A binder for this site on signal peptidase I from flowering plants had two kinds of chemistry to satisfy. Strand backbone and charged side chains needed polar partners to make up for displaced water, while aromatic rings nearby offered hydrophobic surface to cover.

Target sequence: MFLLWSTFSEIRFIPSSSMFPTLRVGDRIIIEKVVYLDENFSIARALLSSHSRASYFFRSPAINDIVTFRAPEQEPGFAKDSVFIKRIVAKAGDLVQVRDGSLYVNGVAQVENFIAERPSYTSNLTYVPKGHVYVLGDNRNNSYDSHNWGPLPMDKIVGKYVMCCYRPSNH

Starting antibody Fv: VH: QVQLVQSGAEVKKPGASVKVSCKAFGYTFTFFFIHWVRQAPGQGLEWVGWIAAYNGSTKYAQKFQGRVTMTRDTSISTAYMELSRLRSDDTAVYYCARLIDSDDYSILDVWGQGTMVTVSS VL: DIQMTQSPSSVSASVGDRVTIACRASQDIVYLLNWYQQRPGKAPQLLIYAADNLYSGVPSRFSGSGSGTDFTLTINSLQPEDFATYYCQQSFDLSPTFGGGTKLEIK

Residues were numbered sequentially along each chain. All structures and binding outcomes came from computational prediction, and none was measured.

In the starting model, heavy-chain D103 in CDR-H3 hydrogen-bonded to target S16, S18, V83 and I85 and formed a salt bridge with K86, while heavy-chain D104 paired with target R12. The light chain covered target F13, P15, V25 and N142. Each design was compared with its parent, the best sequence up to that point.

The first design combined heavy-chain F31N and N55L, and computed binding went up. In CDR-H1, F31 had rested against target E75 and made a backbone hydrogen bond to Y144, whereas the asparagine hydrogen-bonded to target E73. In CDR-H2, the leucine exchanged a faint contact with target H147 for packing against N148 and a backbone hydrogen bond to N124. The pose shifted, bringing heavy-chain F33 onto target W149 and heavy-chain W50 onto target Y144. Both replacements were kept, their separate contributions unresolved.

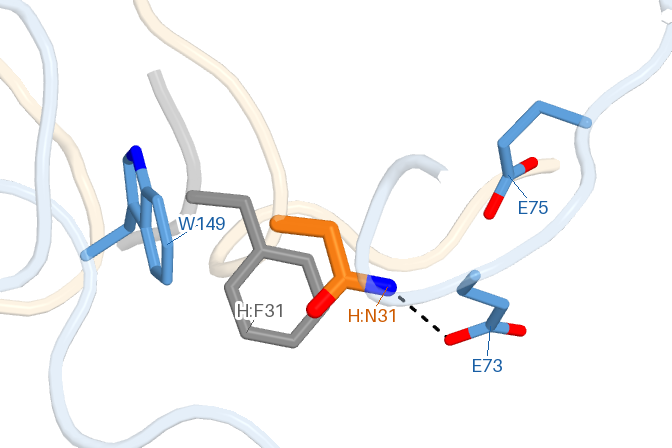
Heavy-chain F31N, with the old side chain in gray, the new one in orange, and target E73, E75 and W149 in blue. Throughout, dashed lines are the polar contacts of just the one model drawn; only those that persist from model to model count as bonds in the text.

Heavy-chain D109N was far inferior by the score. This CDR-H3 aspartate had no stable target contact, yet the neutral amide left the antibody without a reliable placement. The contacts did not explain the loss.

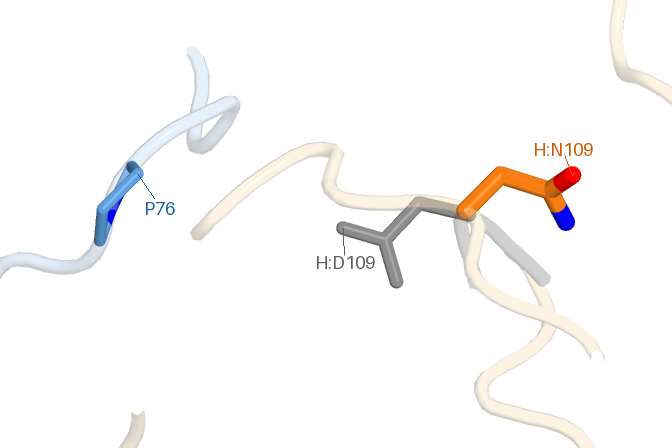
Heavy-chain D109N, overlaid on the parent's pose, near target P76.

With heavy-chain F33Y, L99D and I100V, the modelled interface deteriorated sharply. The original residues had all met target aromatics: F33 at Y144 and W149, L99 at Y144, and I100 at F78. No dependable pose remained. Adding a hydroxyl and a charge near Y144 may have disfavored burial, although no replacement was tested alone.

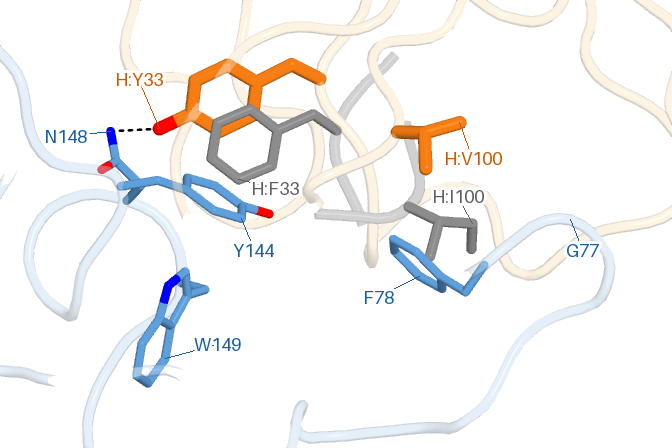
Heavy-chain F33Y and I100V with target F78, Y144, N148 and W149.

A design carrying heavy-chain S102T, D104S and Y105L was predicted to bind much more weakly. In the parent, S102 and Y105 lay against target S82, Y105 hydrogen-bonded to the target A79 backbone, and D104 paired with target R12. The new complex could not be placed with confidence, plausibly because it lacked both the carboxylate and the tyrosine.

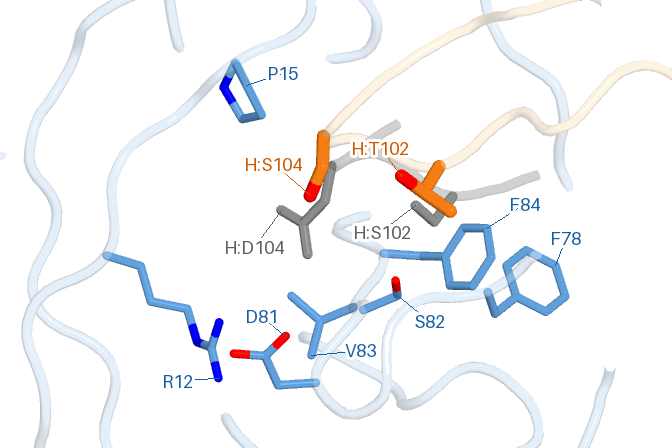
Heavy-chain S102T and D104S with target R12, S82, V83 and F84.

Heavy-chain I107F together with D109N was superior by the score and became the parent. Neither original residue had engaged the target steadily. The phenylalanine now reached target F78 and the asparagine grazed E75, which lost its contact with heavy-chain F32. Because D109N alone had been harmful, the new aromatic pairing was the likely source of the gain.

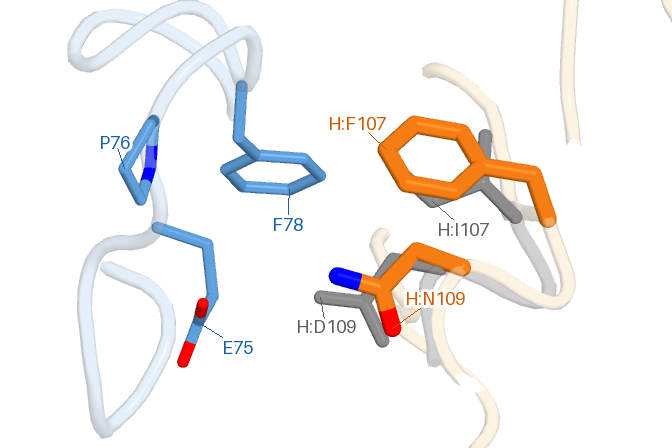
Heavy-chain I107F and D109N with target E75, P76 and F78.

Heavy-chain Y54V left computed binding essentially unchanged and was not adopted. The tyrosine had covered target W149 and G150. Valine retained only W149, which heavy-chain L55 now also touched, suggesting that a large ring was dispensable here.

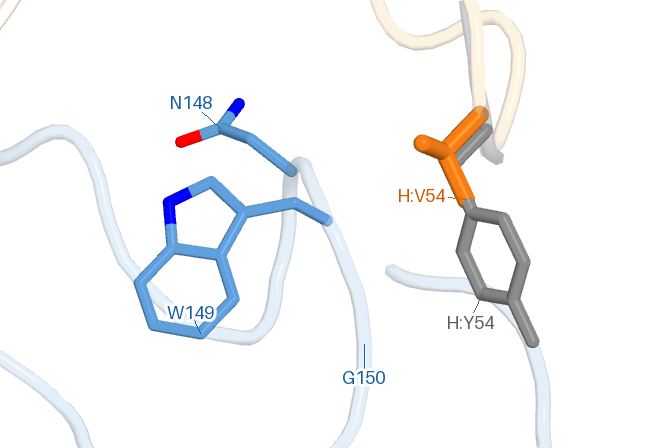
Heavy-chain Y54V with target N148, W149 and G150.

When heavy-chain F32R, Y54H and S57N were combined, the modelled interface improved. The arginine replaced packing against target E73 with a hydrogen bond to its backbone, and its charge may have suited this acidic loop. The histidine kept target W149 but released G150, and the asparagine leaned on target N148, to which the serine had hydrogen-bonded. All three were carried forward, with no way to apportion the credit.

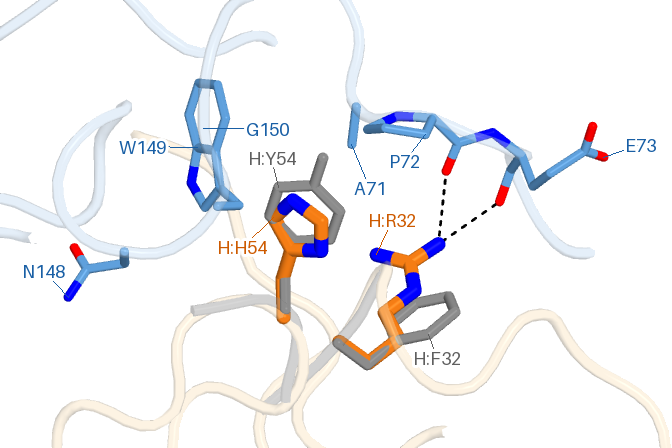
Heavy-chain Y54H and F32R with target E73, N148, W149 and G150.

The heavy-chain L55S design was predicted to bind more tightly and became the parent. Serine gave up the leucine's contact with target W149 but kept the backbone bond to N124 and the packing against N148. It also added hydrogen bonds to the target N148 backbone, including one from its own main chain. A small polar residue apparently let the two backbones approach more closely.

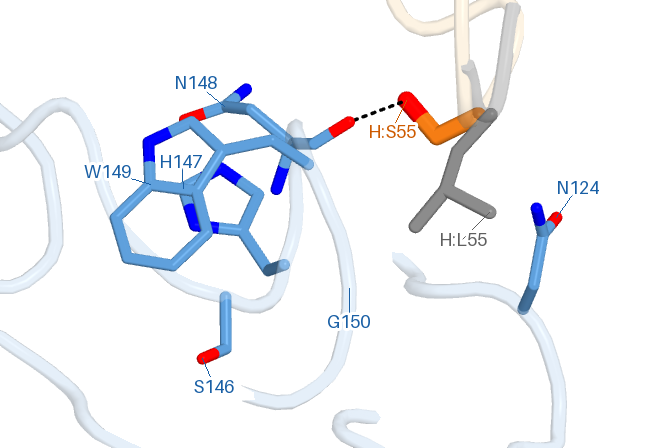
Heavy-chain L55S with target N124, H147, N148 and W149.

Heavy-chain H54R, I100M and D103I sent computed binding steeply down. H54 had touched target W149, and I100 no longer had a steady partner, but D103 had held the polar network around target S16, S18 and K86. Isoleucine could supply neither its charge nor its side-chain hydrogen bonds. This probably contributed to the indeterminate pose, though the replacement was not isolated.

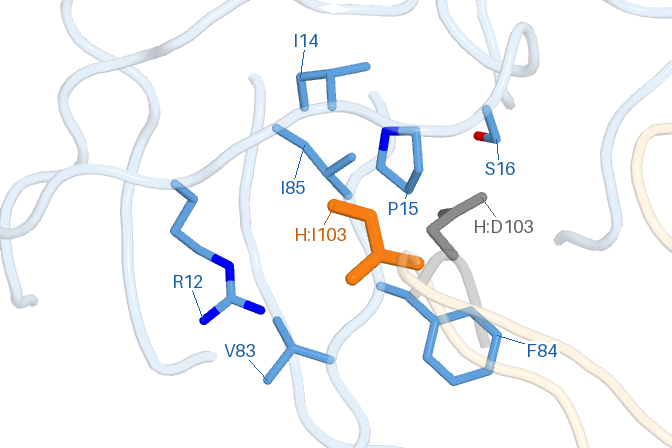
Heavy-chain D103I with target S16, V83, F84 and I85.

Light-chain Y31M with L94F proved markedly inferior by the score. Methionine preserved the tyrosine's contacts with target F13 and P15, while phenylalanine kept target N142 but lost the leucine's contact with Y144. Heavy-chain F33 and W50 also lost their respective contacts with target W149 and Y144, and heavy-chain S55 lost its main-chain pairing with target N148. The disturbance thus seemed to spread between the chains.

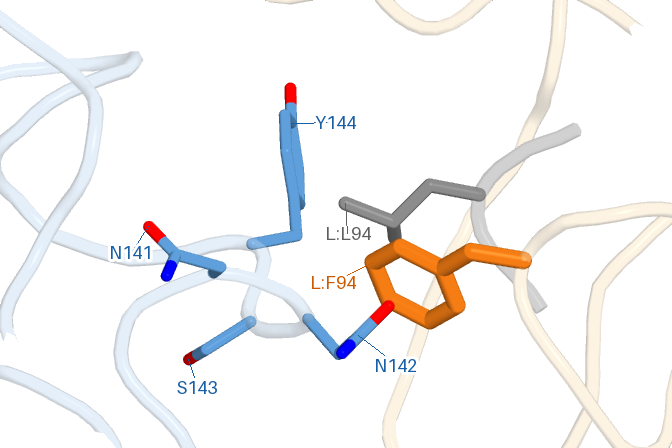
Light-chain L94F with target N141, N142, S143 and Y144.

Light-chain Y55W scored level with the parent, which was retained. Tryptophan reached target F78 from a CDR-L2 position that had lacked a lasting contact. Gains elsewhere came with losses, including the hydrogen bond from heavy-chain D104 to the target V83 backbone, and the effects may have cancelled.

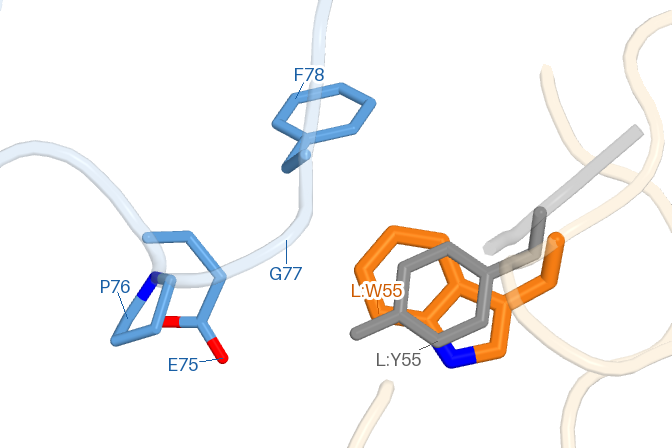
Light-chain Y55W with target E75, P76, G77 and F78.

After heavy-chain S102V, the modelled interface deteriorated severely. The serine had only brushed target S82, V83 and F84, yet valine yielded no trustworthy pose. A branched side chain may not have fitted so near the strand, a reading consistent with the earlier design containing threonine here.

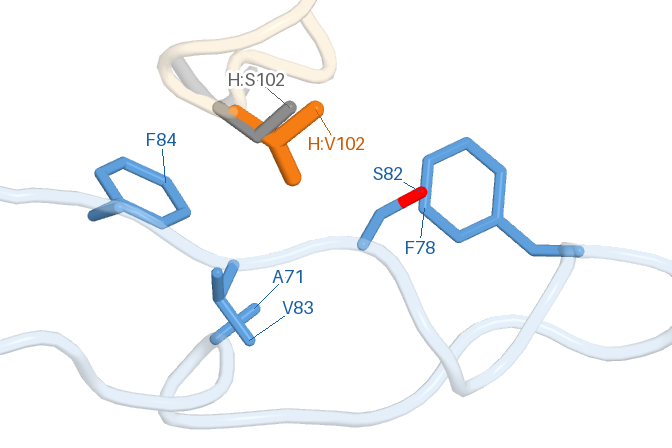
Heavy-chain S102V with target F78, S82, V83 and F84.

Heavy-chain R32Y lowered computed binding. In this parent the arginine only skimmed target E73 and E75, whereas tyrosine lay against E73 and hydrogen-bonded to its backbone. Closer contact did not account for the decline, but the loss of positive charge near the glutamates might have.

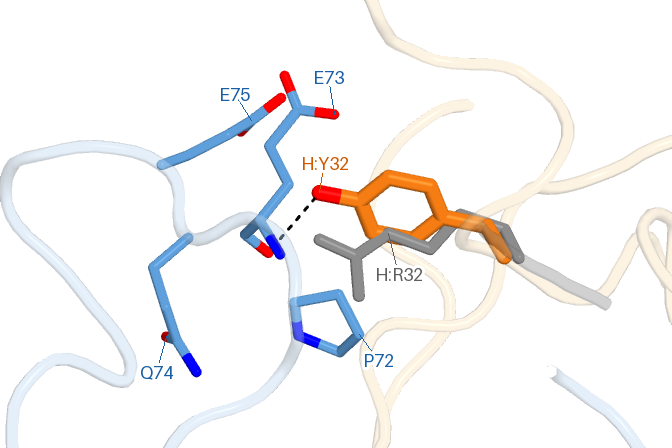
Heavy-chain R32Y with target P72, E73, Q74 and E75.

The design with heavy-chain N31Y, F33I and D101W was predicted to bind more weakly. Tyrosine met target E73, which the asparagine no longer held, and tryptophan added target W149 to the aspartate's contacts with F84 and Y144. Isoleucine, however, kept only target Y144 and lost N148 and W149. Heavy-chain D103 and D104 also lost contacts with the target strand, so the added bulk may have unsettled CDR-H3.

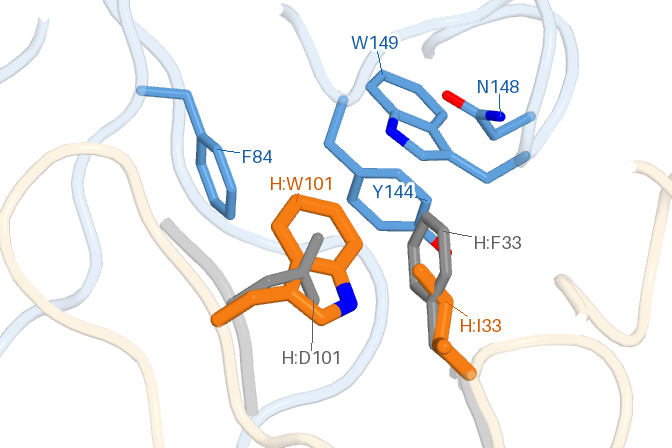
Heavy-chain D101W and F33I with target F84, Y144, N148 and W149.

Combining heavy-chain F33W and A52R with light-chain D93Y made computed binding go far down. Tryptophan met target N142 in place of Y144, N148 and W149. Where alanine had sat against target N148, arginine hydrogen-bonded to the backbone of N141 and S143. The light-chain replacement traded a marginal contact with target N142 for one with N170. The pose shifted and other CDR-H2 contacts were lost, suggesting that the larger residues did not fit the parent's arrangement.

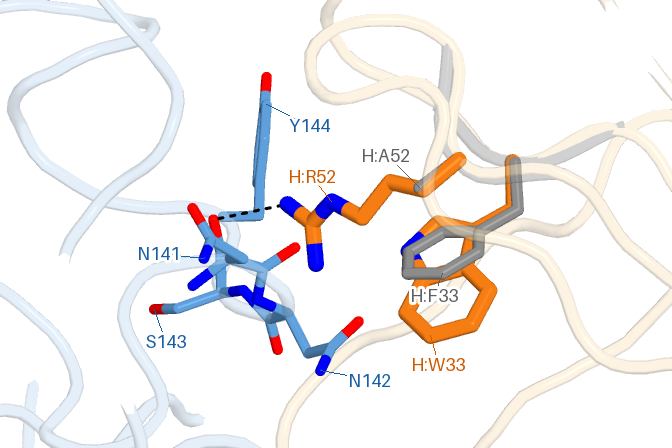
Heavy-chain A52R and F33W, with the parent overlaid on the new pose, near target N141, N142, S143 and Y144.

The best design overall was the one produced by heavy-chain L55S, and it was predicted to bind far more tightly than the start. It differed from the start by heavy-chain F31N, F32R, Y54H, N55S, S57N, I107F and D109N, with the light chain unchanged.

Final sequence: VH: QVQLVQSGAEVKKPGASVKVSCKAFGYTFTNRFIHWVRQAPGQGLEWVGWIAAHSGNTKYAQKFQGRVTMTRDTSISTAYMELSRLRSDDTAVYYCARLIDSDDYSFLNVWGQGTMVTVSS VL: DIQMTQSPSSVSASVGDRVTIACRASQDIVYLLNWYQQRPGKAPQLLIYAADNLYSGVPSRFSGSGSGTDFTLTINSLQPEDFATYYCQQSFDLSPTFGGGTKLEIK

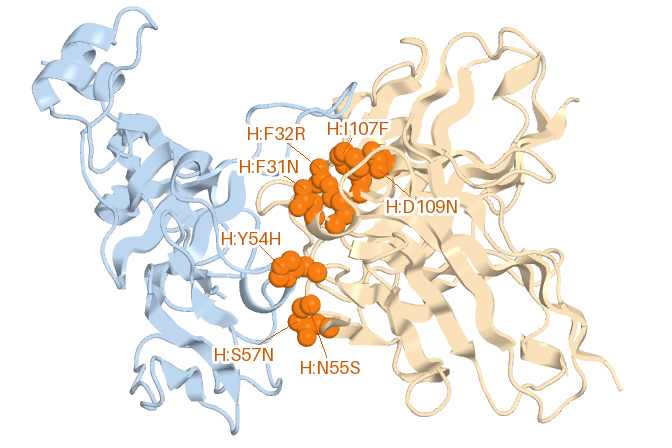
The final complex, with the target in pale blue, the binder in pale orange and side chains differing from the start as orange spheres.

Taken together, the predictions favored a polar CDR-H3 tip, with aspartates at heavy-chain 103 and 104 facing target K86 and R12 and a small serine at heavy-chain 102. Around it they favored hydrophobic cover: heavy-chain F33, W50 and L99 and light-chain L94 at target Y144, heavy-chain F107 at target F78, and light-chain V30, Y31 and L32 over target F13 and P15. Serine was preferred at heavy-chain 55, against the target N148 backbone, and arginine over tyrosine at heavy-chain 32, near the acidic loop. Heavy-chain 54 tolerated a smaller side chain. The predictions disfavored branching at heavy-chain 102 and heavy-chain D109N without F107. On the less direct evidence of combined replacements, they also argued against removing the tip's carboxylates, replacing heavy-chain F33, or adding bulk or charge around target Y144 and N148.